# An antibody against a Clostridium phage head closure protein

The antibody covered a mixed surface on its target, the phage head closure protein from Clostridium sp. A helix presented hydrophobic side chains, an adjoining loop carried acidic ones, and nearby strands added aromatic rings.

The target sequence: MSISSSIINVGELKQLLELQRMEVTTDSSGFMEEELVTFAKCRCKVEFDDRLMREVFKDDGIDTTIVRIFTIRYVPNVTIKDRILFKGNVYEIYGFNNINEENRFLKIWARAIEQ

The starting heavy and light variable domains: VH: QVQLQQSGADLVRPGASVKLSCTASGFPITEKAIHWVKQRPEQGLEWIGRINPKTGDTKYAPKFQDKATLTADTSSNTAYLQLSSLTSEDTAVYYCGRATTLDSWGQGTTLTVSS VL: DIVMTQSQKLMSTSVGDRVSITCKASQIVSFFVAWYQQKPGQSPKPLIYLASVRHTGVPDRFTGSGSGTDFTLTINNVQSDDLADYFCLQFRNDPYTFGAGTKLELK

The two are predicted to dock like this:
């Protein structure tokens, strides 16, 4: 049973997330700072359990029970350096997949960054 | 800055044992699994196994179950591959790799077993 | 064990061409495939993981695609620096298994 080949129902993309990217900025004193800057706002489907991803990545020191899966319409140029802001929490991306290579939907595996 | 620094080339006699090292910098090895890979020109790349340095859990390819022993010392940030009962078939380059996706590789250790 | 088959052992190309290197798994591996580049005397360098995600620092002319059993590494606008061996890896199931490699060379 292939999870990656599942049909995506657009009506299930009901919640909002922001895709963010670290950018170097200069403050009013001329010092360089890094900050997360939103580059896309997306409707998403959110799932919180991916048994297969948990099994595959279990030895990478991550408690995979905190993993969230975000499905969005395709956004080009997403990288693992990007972050997700969802319901006030920032998520670190550790994987994503362009479903069926069709450039229609992107599935993103992420976990919340502890403060 | 993530780097894996491996021990130097080694020449050993058949029947001996050898312990190869892989020292991580730029991350604590408790964050990620450490994998080991054997390379010979005619056999290609062969996965030996992995260790979860945080828990000490290991997994071996069946071919290497009775040949290899993986250990880690978190205080020195170093993983080890011990090879026992060496034969000419063990002559190879051995790599360590970081994480499930082998996203960083050591420089390799050439082991020569000569009679 | 899952066998990863790279049916093209050697591919000849010209600078500026588009090249596609294929890898087929003997069982479904979903998207748990990675690609590596290796030049003589060097360790493998990561290119792609999770079938399509570029590793940090990899030029965007390298793209990965596929899921299930059929996977492709595509190199657009081939450069002379891209002449190397290319290996796929499945990491869905233990033991991890590599393809035998595809050597890319100039015509």
């Amino acid at each position: 049973m292939s999870i990656s080949s599942s049909i995506i129902n657009v009506g299930e993309l009901k919640q909002l997330l922001e895709l963010q990217r670290m950018e170097v900025t200069t403050d009013s004193s001329g010092f360089m700072e890094e900050e997360l800057v939103t580059f896309a706002k997306c409707r998403c489907k959110v799932e919180f359990d991916d048994r297969l991803m948990r099994e595959v990545f279990k030895d990478d020191g991550i408690d995979t029970t905190i993993v969230r899966i975000f499905t969005i319409r395709y956004v080009p140029n997403v990288t693992i350096k990007d972050r997700i802001l969802f319901k006030g929490n920032v998520y670190e991306i550790y994987g994503f997949n362009n479903i069926n290579e069709e450039n229609r939907f992107l599935k993103i595996w992420a976990r919340a960054i502890e403060q | 800055q993530v780097q894996l620094q491996q021990s130097g080339a080694d020449l050993v006699r058949p029947g001996a044992s050898v312990k190869l090292s892989c020292t991580a910098s730029g991350f604590p090895i408790t964050e990620k699994a450490i994998h080991w890979v054997k390379q010979r020109p005619e056999q290609g790349l062969e996965w030996i196994g992995r260790i979860n340095p945080k828990t000490g859990d290991t997994k071996y390819a069946p071919k290497f179950q009775d040949k290899a022993t993986l250990t880690a010392d978190t205080s020195s940030n170093t993983a080890y591959l011990q090879l026992s009962s060496l034969t000419s078939e063990d002559t190879a380059v051995y790599y360590c790799g970081r994480a499930t996706t082998l996203d960083s590789w050591g420089q390799g250790t050439t082991l020569t077993v000569s009679s | 064990d899952i066998v990863m088959t790279q049916s093209q052992k050697l591919m000849s190309t010209s600078v500026g061409d588009r090249v596609s290197i294929t890898c087929k798994a003997s069982q479904i591996v979903s998207f748990f495939v990675a690609w590596y580049q290796q030049k003589p005397g060097q360790s493998p360098k990561p290119l792609i993981y999770l079938a399509s995600v570029r590793h940090t620092g990899v030029p965007d002319r390298f793209t990965g695609s596929g899921s299930g059993t059929d996977f492709t590494l595509t190199i657009n606008n081939v450069q002379s620096d891209d002449l190397a061996d290319y290996f796929c890896l499945q990491f869905r199931n233990d033991p991890y298994t590599f393809g035998a490699g595809t050597k890319l060379e100039l015509k």

Every structure and outcome here came from a computational prediction, and none was confirmed by experiment. Numbering ran sequentially along each chain, with no antibody scheme applied, and residues marked heavy or light belonged to the binder.

At the start, the light chain lay across target L52, M53, V56 and F57 in the helix, while the heavy chain hydrogen-bonded to target D59 and D60 in the loop. Each round made one mutation in the reference, meaning the best design up to that point.

## 1. Light chain, F to W at position 91

With F to W at light position 91, predicted binding went down sharply. The phenylalanine, in CDR-L3, had rested against target V56 and F57, whereas the tryptophan variant could not be placed reliably on the target. The larger ring system may have had too little room beside the helix. The reference stood.

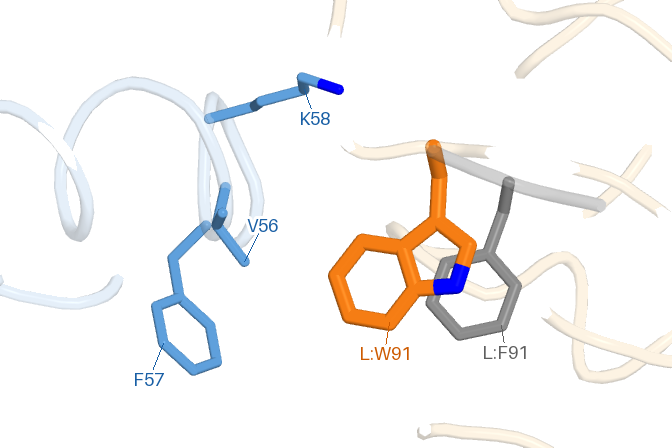
F to W at light position 91, with the old side chain gray, the new one orange, and target V56, F57 and K58 blue. In every panel, a dashed line is a polar contact in that particular model; the text follows the consensus of the predictions, so the two can differ.

## 2. Heavy chain, A to R at position 33

As long as it carried A to R at heavy position 33, the binder was expected to track the reference closely. The CDR-H1 alanine had touched target D59 and shared a backbone hydrogen bond with it. With arginine the antibody sat differently, forming a salt bridge to target E55 while approaching the like-charged target R51. This arrangement offered no net advantage, and alanine stayed.

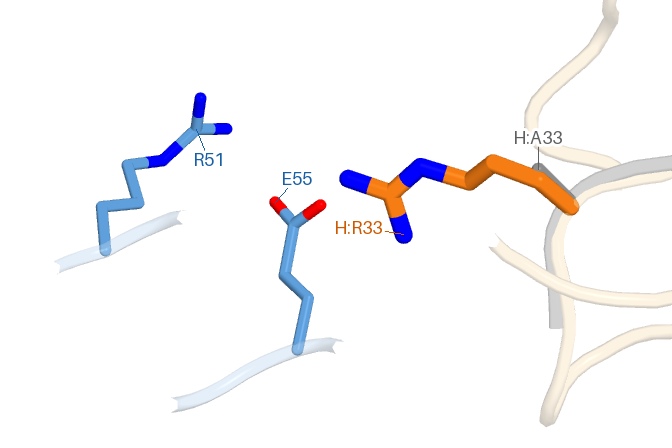
A to R at heavy position 33 near target R51 and E55, with the old binder laid onto the new pose.

## 3. Light chain, R to Q at position 92

Here R to Q at light position 92 kept predicted binding steady. Both side chains leaned on target L52 from CDR-L3, which suggested that this contact used their carbon stems and did not need a positive charge. The mutation was not kept.

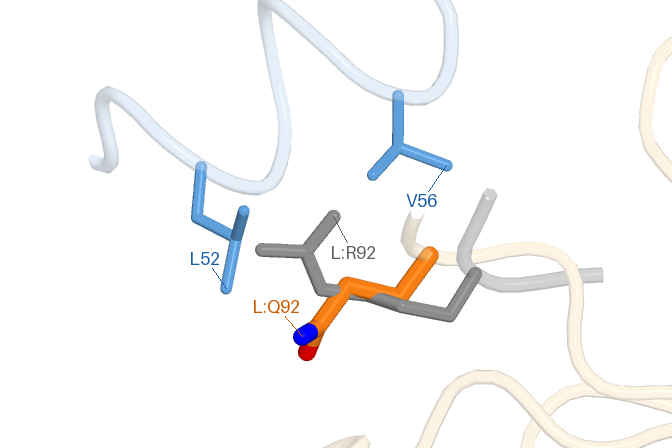
R to Q at light position 92, beside target L52 and V56.

## 4. Heavy chain, A to S at position 33

Per the model, A to S at heavy position 33 probably did not alter affinity for the target. Serine preserved alanine's backbone hydrogen bond and packing with target D59, and added hydrogen bonding to target D60. That gain may have merely repaid the cost of stripping water from the polar groups. The reference was unchanged.

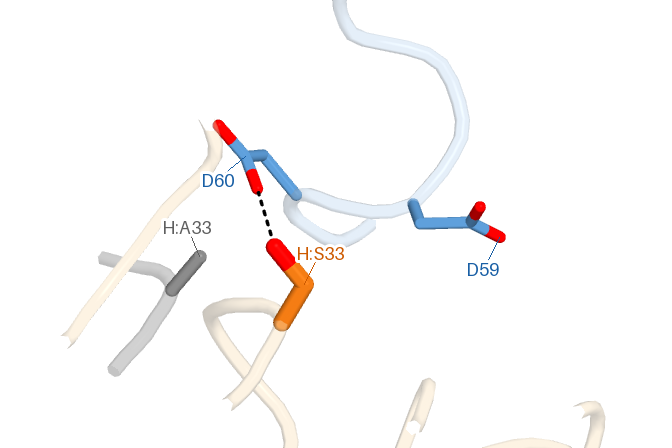
A to S at heavy position 33, with target D59 and D60.

## 5. Light chain, L to Q at position 50

L to Q at light position 50 was predicted to be highly unfavorable for binding. The CDR-L2 leucine had nestled against target F57, and with glutamine no dependable binding arrangement emerged. A polar amide was plausibly a poor partner for that hydrophobic ring. Leucine remained.

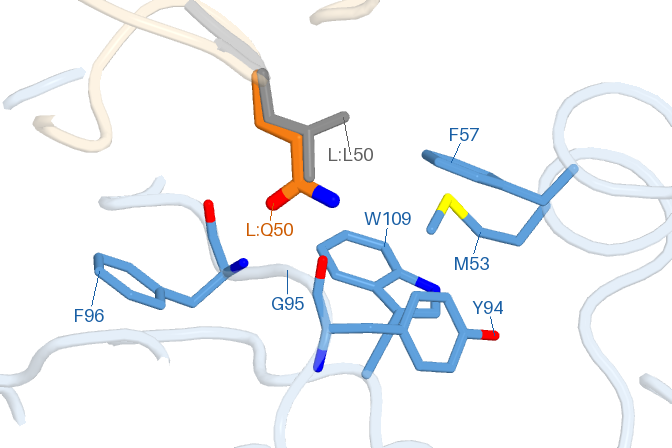
L to Q at light position 50, laid onto the earlier design's pose, among target residues including M53, F57, Y94 and W109.

## 6. Light chain, F to R at position 32

On mutating F to R at light position 32, computed binding fell steeply. This CDR-L1 phenylalanine had covered target L52, M53 and V56, and the arginine variant left the antibody's placement uncertain. The likely difficulty was burying a charge against a greasy helix face. The mutation was discarded.

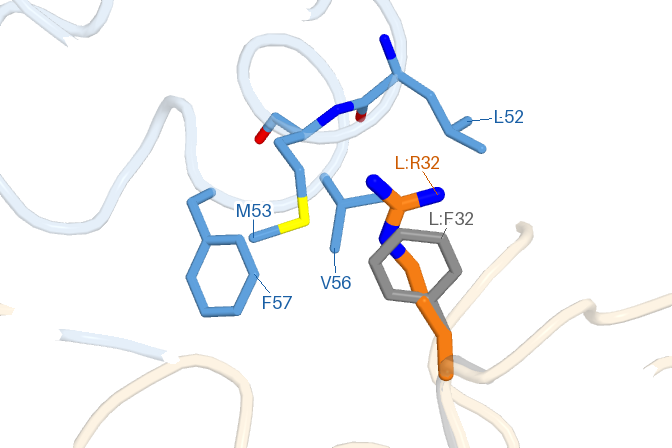
F to R at light position 32, laid onto the earlier design's pose, with target L52, M53, V56 and F57.

## 7. Light chain, R to M at position 92

With R to M at light position 92 included, the binder was predicted to roughly match the reference. Methionine took over arginine's contact with target L52, the pose shifted, and light V53 reached target Y94. Charged, polar and nonpolar side chains had now fared alike at this position, and arginine stayed.

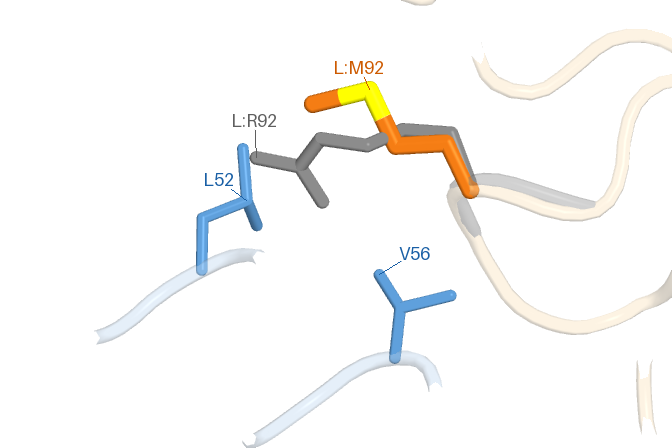
R to M at light position 92 beside target L52 and V56, with the old binder superimposed on the new pose.

## 8. Heavy chain, E to N at position 31

Here E to N at heavy position 31 raised predicted binding. The CDR-H1 glutamate had made a backbone-to-backbone hydrogen bond with target G61, whereas asparagine only grazed target D60 and G61, so the contacts did not explain the gain. Removing a negative charge near the acidic loop may have eased repulsion. This design became the reference.

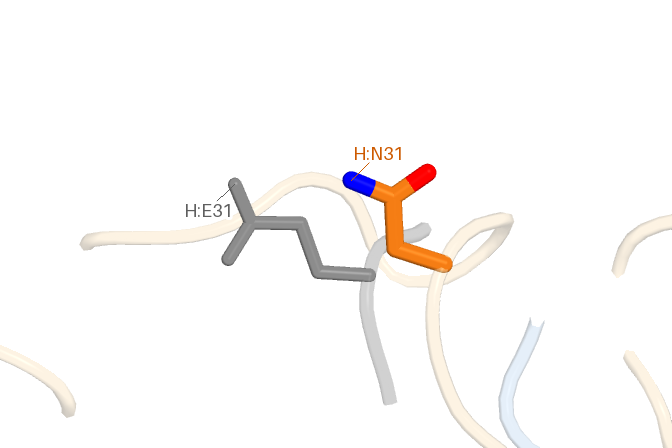
E to N at heavy position 31, with no target residue near enough to be drawn.

## 9. Light chain, Y to D at position 49

According to the model, Y to D at light position 49 probably lowered affinity. In the reference, this framework tyrosine hydrogen-bonded to the backbone of target Y94. Aspartate made no lasting contact with the target, presumably because it was too short to span the gap. Tyrosine was retained.

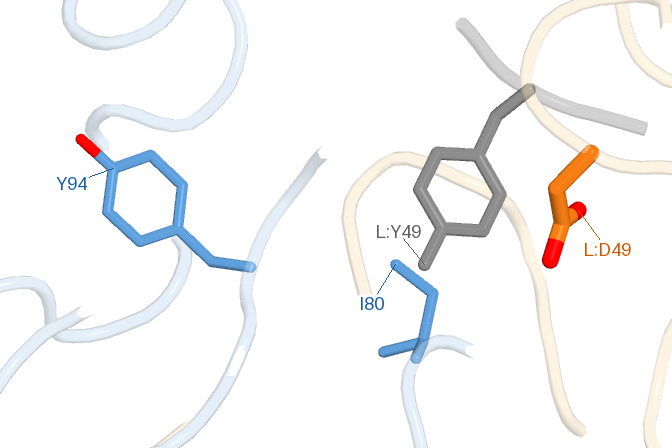
Y to D at light position 49, with target I80 and Y94.

## 10. Light chain, F to V at position 31

F to V at light position 31 was unfavorable for modelled binding. From CDR-L1, the phenylalanine had bridged target M53 in the helix and target N97 and W109 in the strands. Of these, valine held only W109, apparently lacking the reach to join the two surfaces. The reference stood.

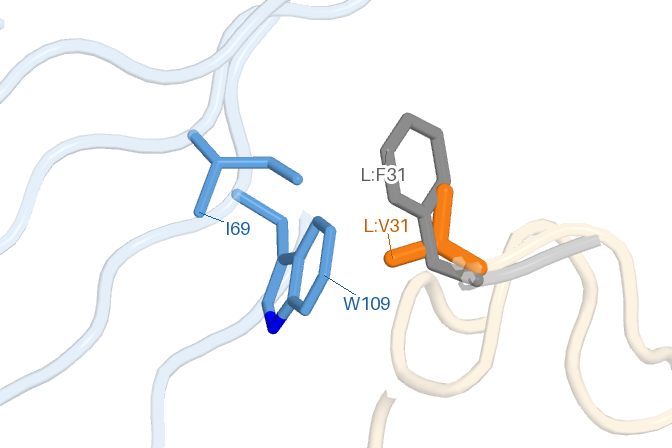
F to V at light position 31 near target I69 and W109, with the old binder laid onto the new pose.

## 11. Heavy chain, I to N at position 29

With I to N at heavy position 29, predicted binding went up. Neither residue at this CDR-H1 position touched the target consistently, so the contacts offered no explanation, although an indirect effect on the loop's shape was possible. The new reference carried both heavy N29 and heavy N31.

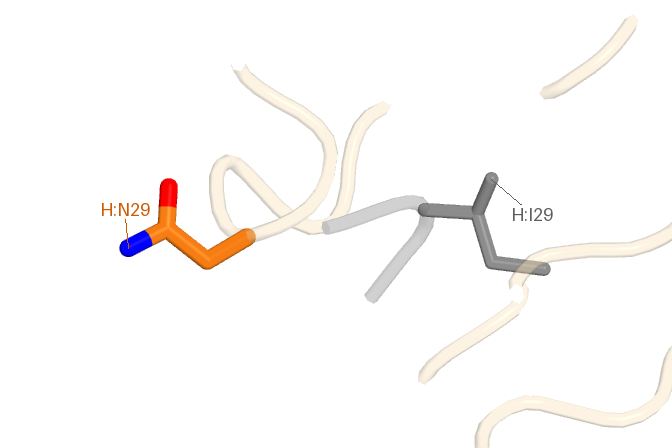
I to N at heavy position 29, with the old binder laid onto the new pose and no target residue close enough to show.

## 12. Light chain, F to V at position 32

As long as it included F to V at light position 32, the binder was expected to outbind the reference. The phenylalanine had by now been touching target L52, M53, V56 and F57, of which valine kept L52 and V56.

The neighbors adjusted as well. Light F31 gained target L52, light L50 exchanged target G95 for M53, and light F91 lost target F57. A smaller side chain may have let them settle around the helix while keeping the patch hydrophobic, as arginine had not. Light V32 joined the reference.

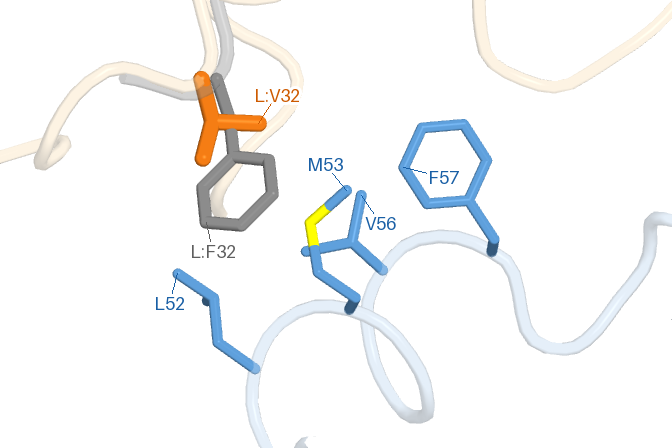
F to V at light position 32, with target L52, M53, V56 and F57.

## 13. Light chain, F to I at position 31

Here F to I at light position 31 greatly lowered predicted binding. Isoleucine kept target M53 and N97 and picked up target I3, but gave up the ring's contacts with target L52 and W109. Light V32 also lost target L52, and light Y49 lost its hydrogen bond to target Y94.

New contacts from heavy A33 to target D60 and from light Y49 to target I80 did not compensate. Hydrophobicity alone seemed insufficient at this position, and phenylalanine stayed.

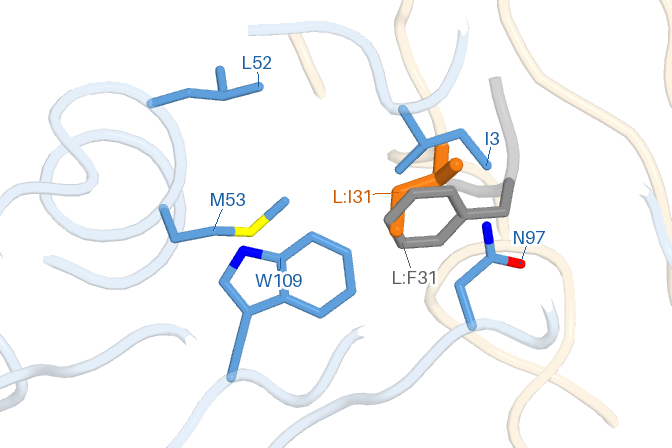
F to I at light position 31, among target I3, L52, M53, N97 and W109.

## 14. Light chain, Y to D at position 49

Per the model, Y to D at light position 49, now made in the updated reference, probably cut affinity by a wide margin. Aspartate again surrendered the hydrogen bond to the backbone of target Y94 and found no stable partner, although light V53 gained contact with target I80. The penalty exceeded that in round 9, suggesting that its size depended on the surrounding design. The mutation was dropped.

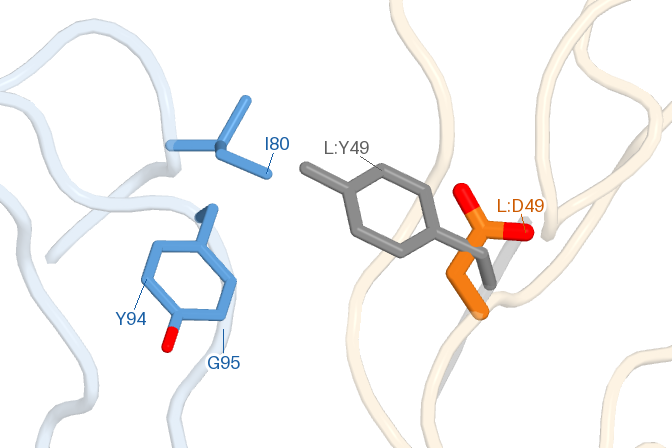
Y to D at light position 49, with target I80, Y94 and G95.

## 15. Heavy chain, T to S at position 100

T to S at heavy position 100 was about neutral for computed binding. Serine preserved this CDR-H3 residue's hydrogen bonding to target D60 and its contact with target F57, while packing against target V56 gave way to a hydrogen bond with that residue's backbone.

Elsewhere, heavy K32 bonded to the backbone of target D60, light F91 regained target F57, and light R92 formed a salt bridge with target E55, all without net benefit. The hydroxyl common to serine and threonine was plausibly what mattered. Threonine remained.

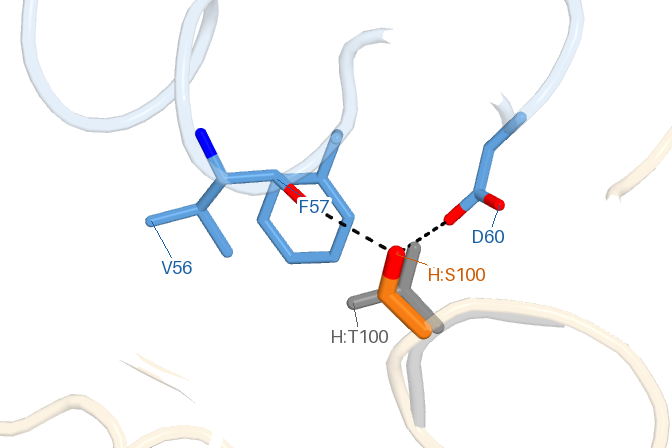
T to S at heavy position 100, beside target V56, F57 and D60.

## 16. Light chain, F to L at position 31

On mutating F to L at light position 31, predicted binding dropped steeply. The pose shifted, and leucine met target F48 in place of target L52, M53, N97 and W109. Light V32 parted from target L52, light V53 left target F96, and light Y49 lost its bond to target Y94. The flat ring seemed to have helped position the light chain, and it was retained.

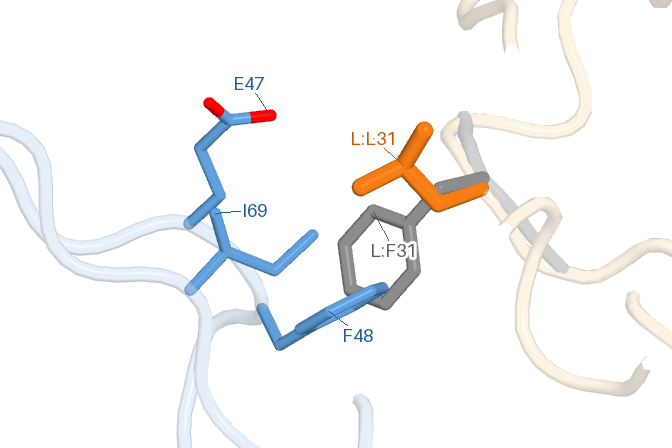
F to L at light position 31 near target E47, F48 and I69, with the old binder superimposed on the new pose.

## 17. Heavy chain, A to G at position 99

With A to G at heavy position 99 included, the binder was predicted to stay level with the reference. Both residues at this CDR-H3 position only brushed target D60, so alanine's methyl group apparently contributed little. The reference was unchanged.

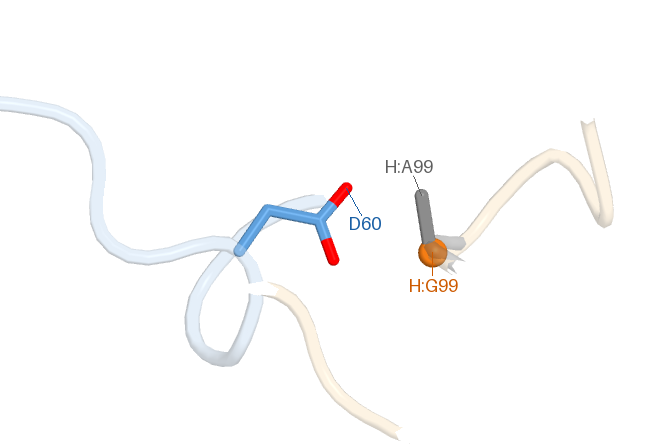
A to G at heavy position 99, with target D60.

## 18. Light chain, F to N at position 31

Here F to N at light position 31 lowered modelled binding severely. Where phenylalanine had fitted against target L52, M53, N97 and W109, asparagine scarcely reached M53. Heavy A33 gained a backbone hydrogen bond to target D60 and light Y49 settled against target Y94, but a small polar amide was probably no substitute for the lost nonpolar surface. The mutation was not kept.

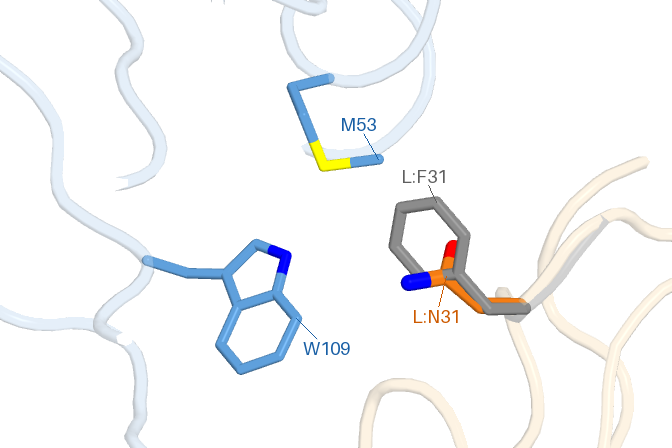
F to N at light position 31 near target M53 and W109, with the old binder laid onto the new pose.

## The final design

The best design overall was the reference set in round 12. It combined E to N at heavy position 31, I to N at heavy position 29, and F to V at light position 32. It was predicted to bind far better than the starting antibody, and its interface was modelled with confidence.

Its sequence: VH: QVQLQQSGADLVRPGASVKLSCTASGFPNTNKAIHWVKQRPEQGLEWIGRINPKTGDTKYAPKFQDKATLTADTSSNTAYLQLSSLTSEDTAVYYCGRATTLDSWGQGTTLTVSS VL: DIVMTQSQKLMSTSVGDRVSITCKASQIVSFVVAWYQQKPGQSPKPLIYLASVRHTGVPDRFTGSGSGTDFTLTINNVQSDDLADYFCLQFRNDPYTFGAGTKLELK

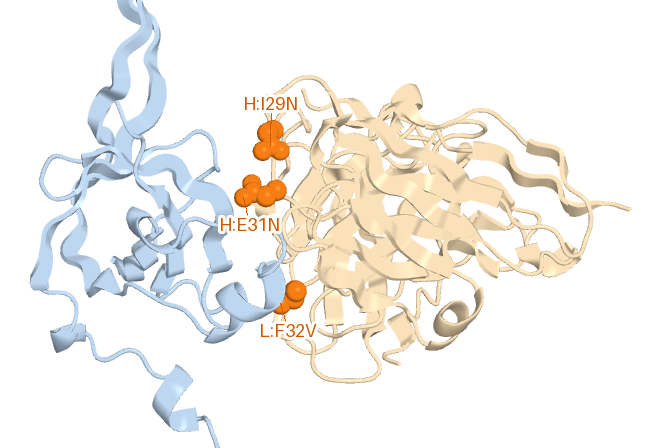
The whole final complex, with the target pale blue, the binder pale orange, and the side chains that differed from the start as orange spheres.

## What this target wanted from a binder

Over the target's helix, the predictions favored hydrophobic side chains of the appropriate size and shape. Light position 31 called for phenylalanine, whose ring spanned target L52, M53, N97 and W109 and outperformed valine, isoleucine, leucine and asparagine. Next door, light position 32 did best with a compact valine against target L52 and V56. Light L50 and F91 completed the cover, and light Y49 reached from the framework to the backbone of target Y94.

At the acidic loop, the favored design relied on polar contacts. Heavy R50 formed a salt bridge with target D59 and heavy N52 hydrogen-bonded to it, though neither was varied. The backbone of heavy A33 also held target D59, and either threonine or serine at heavy position 100 served for target D60. Asparagine was preferred to the starting residues at heavy positions 29 and 31 despite little or no direct contact, while heavy positions 33 and 99 and light position 92 tolerated the mutations tried.

The predictions argued against arginine at light position 32, glutamine at light position 50, the bulk of tryptophan at light position 91, aspartate at light position 49, and giving up the aromatic ring at light position 31.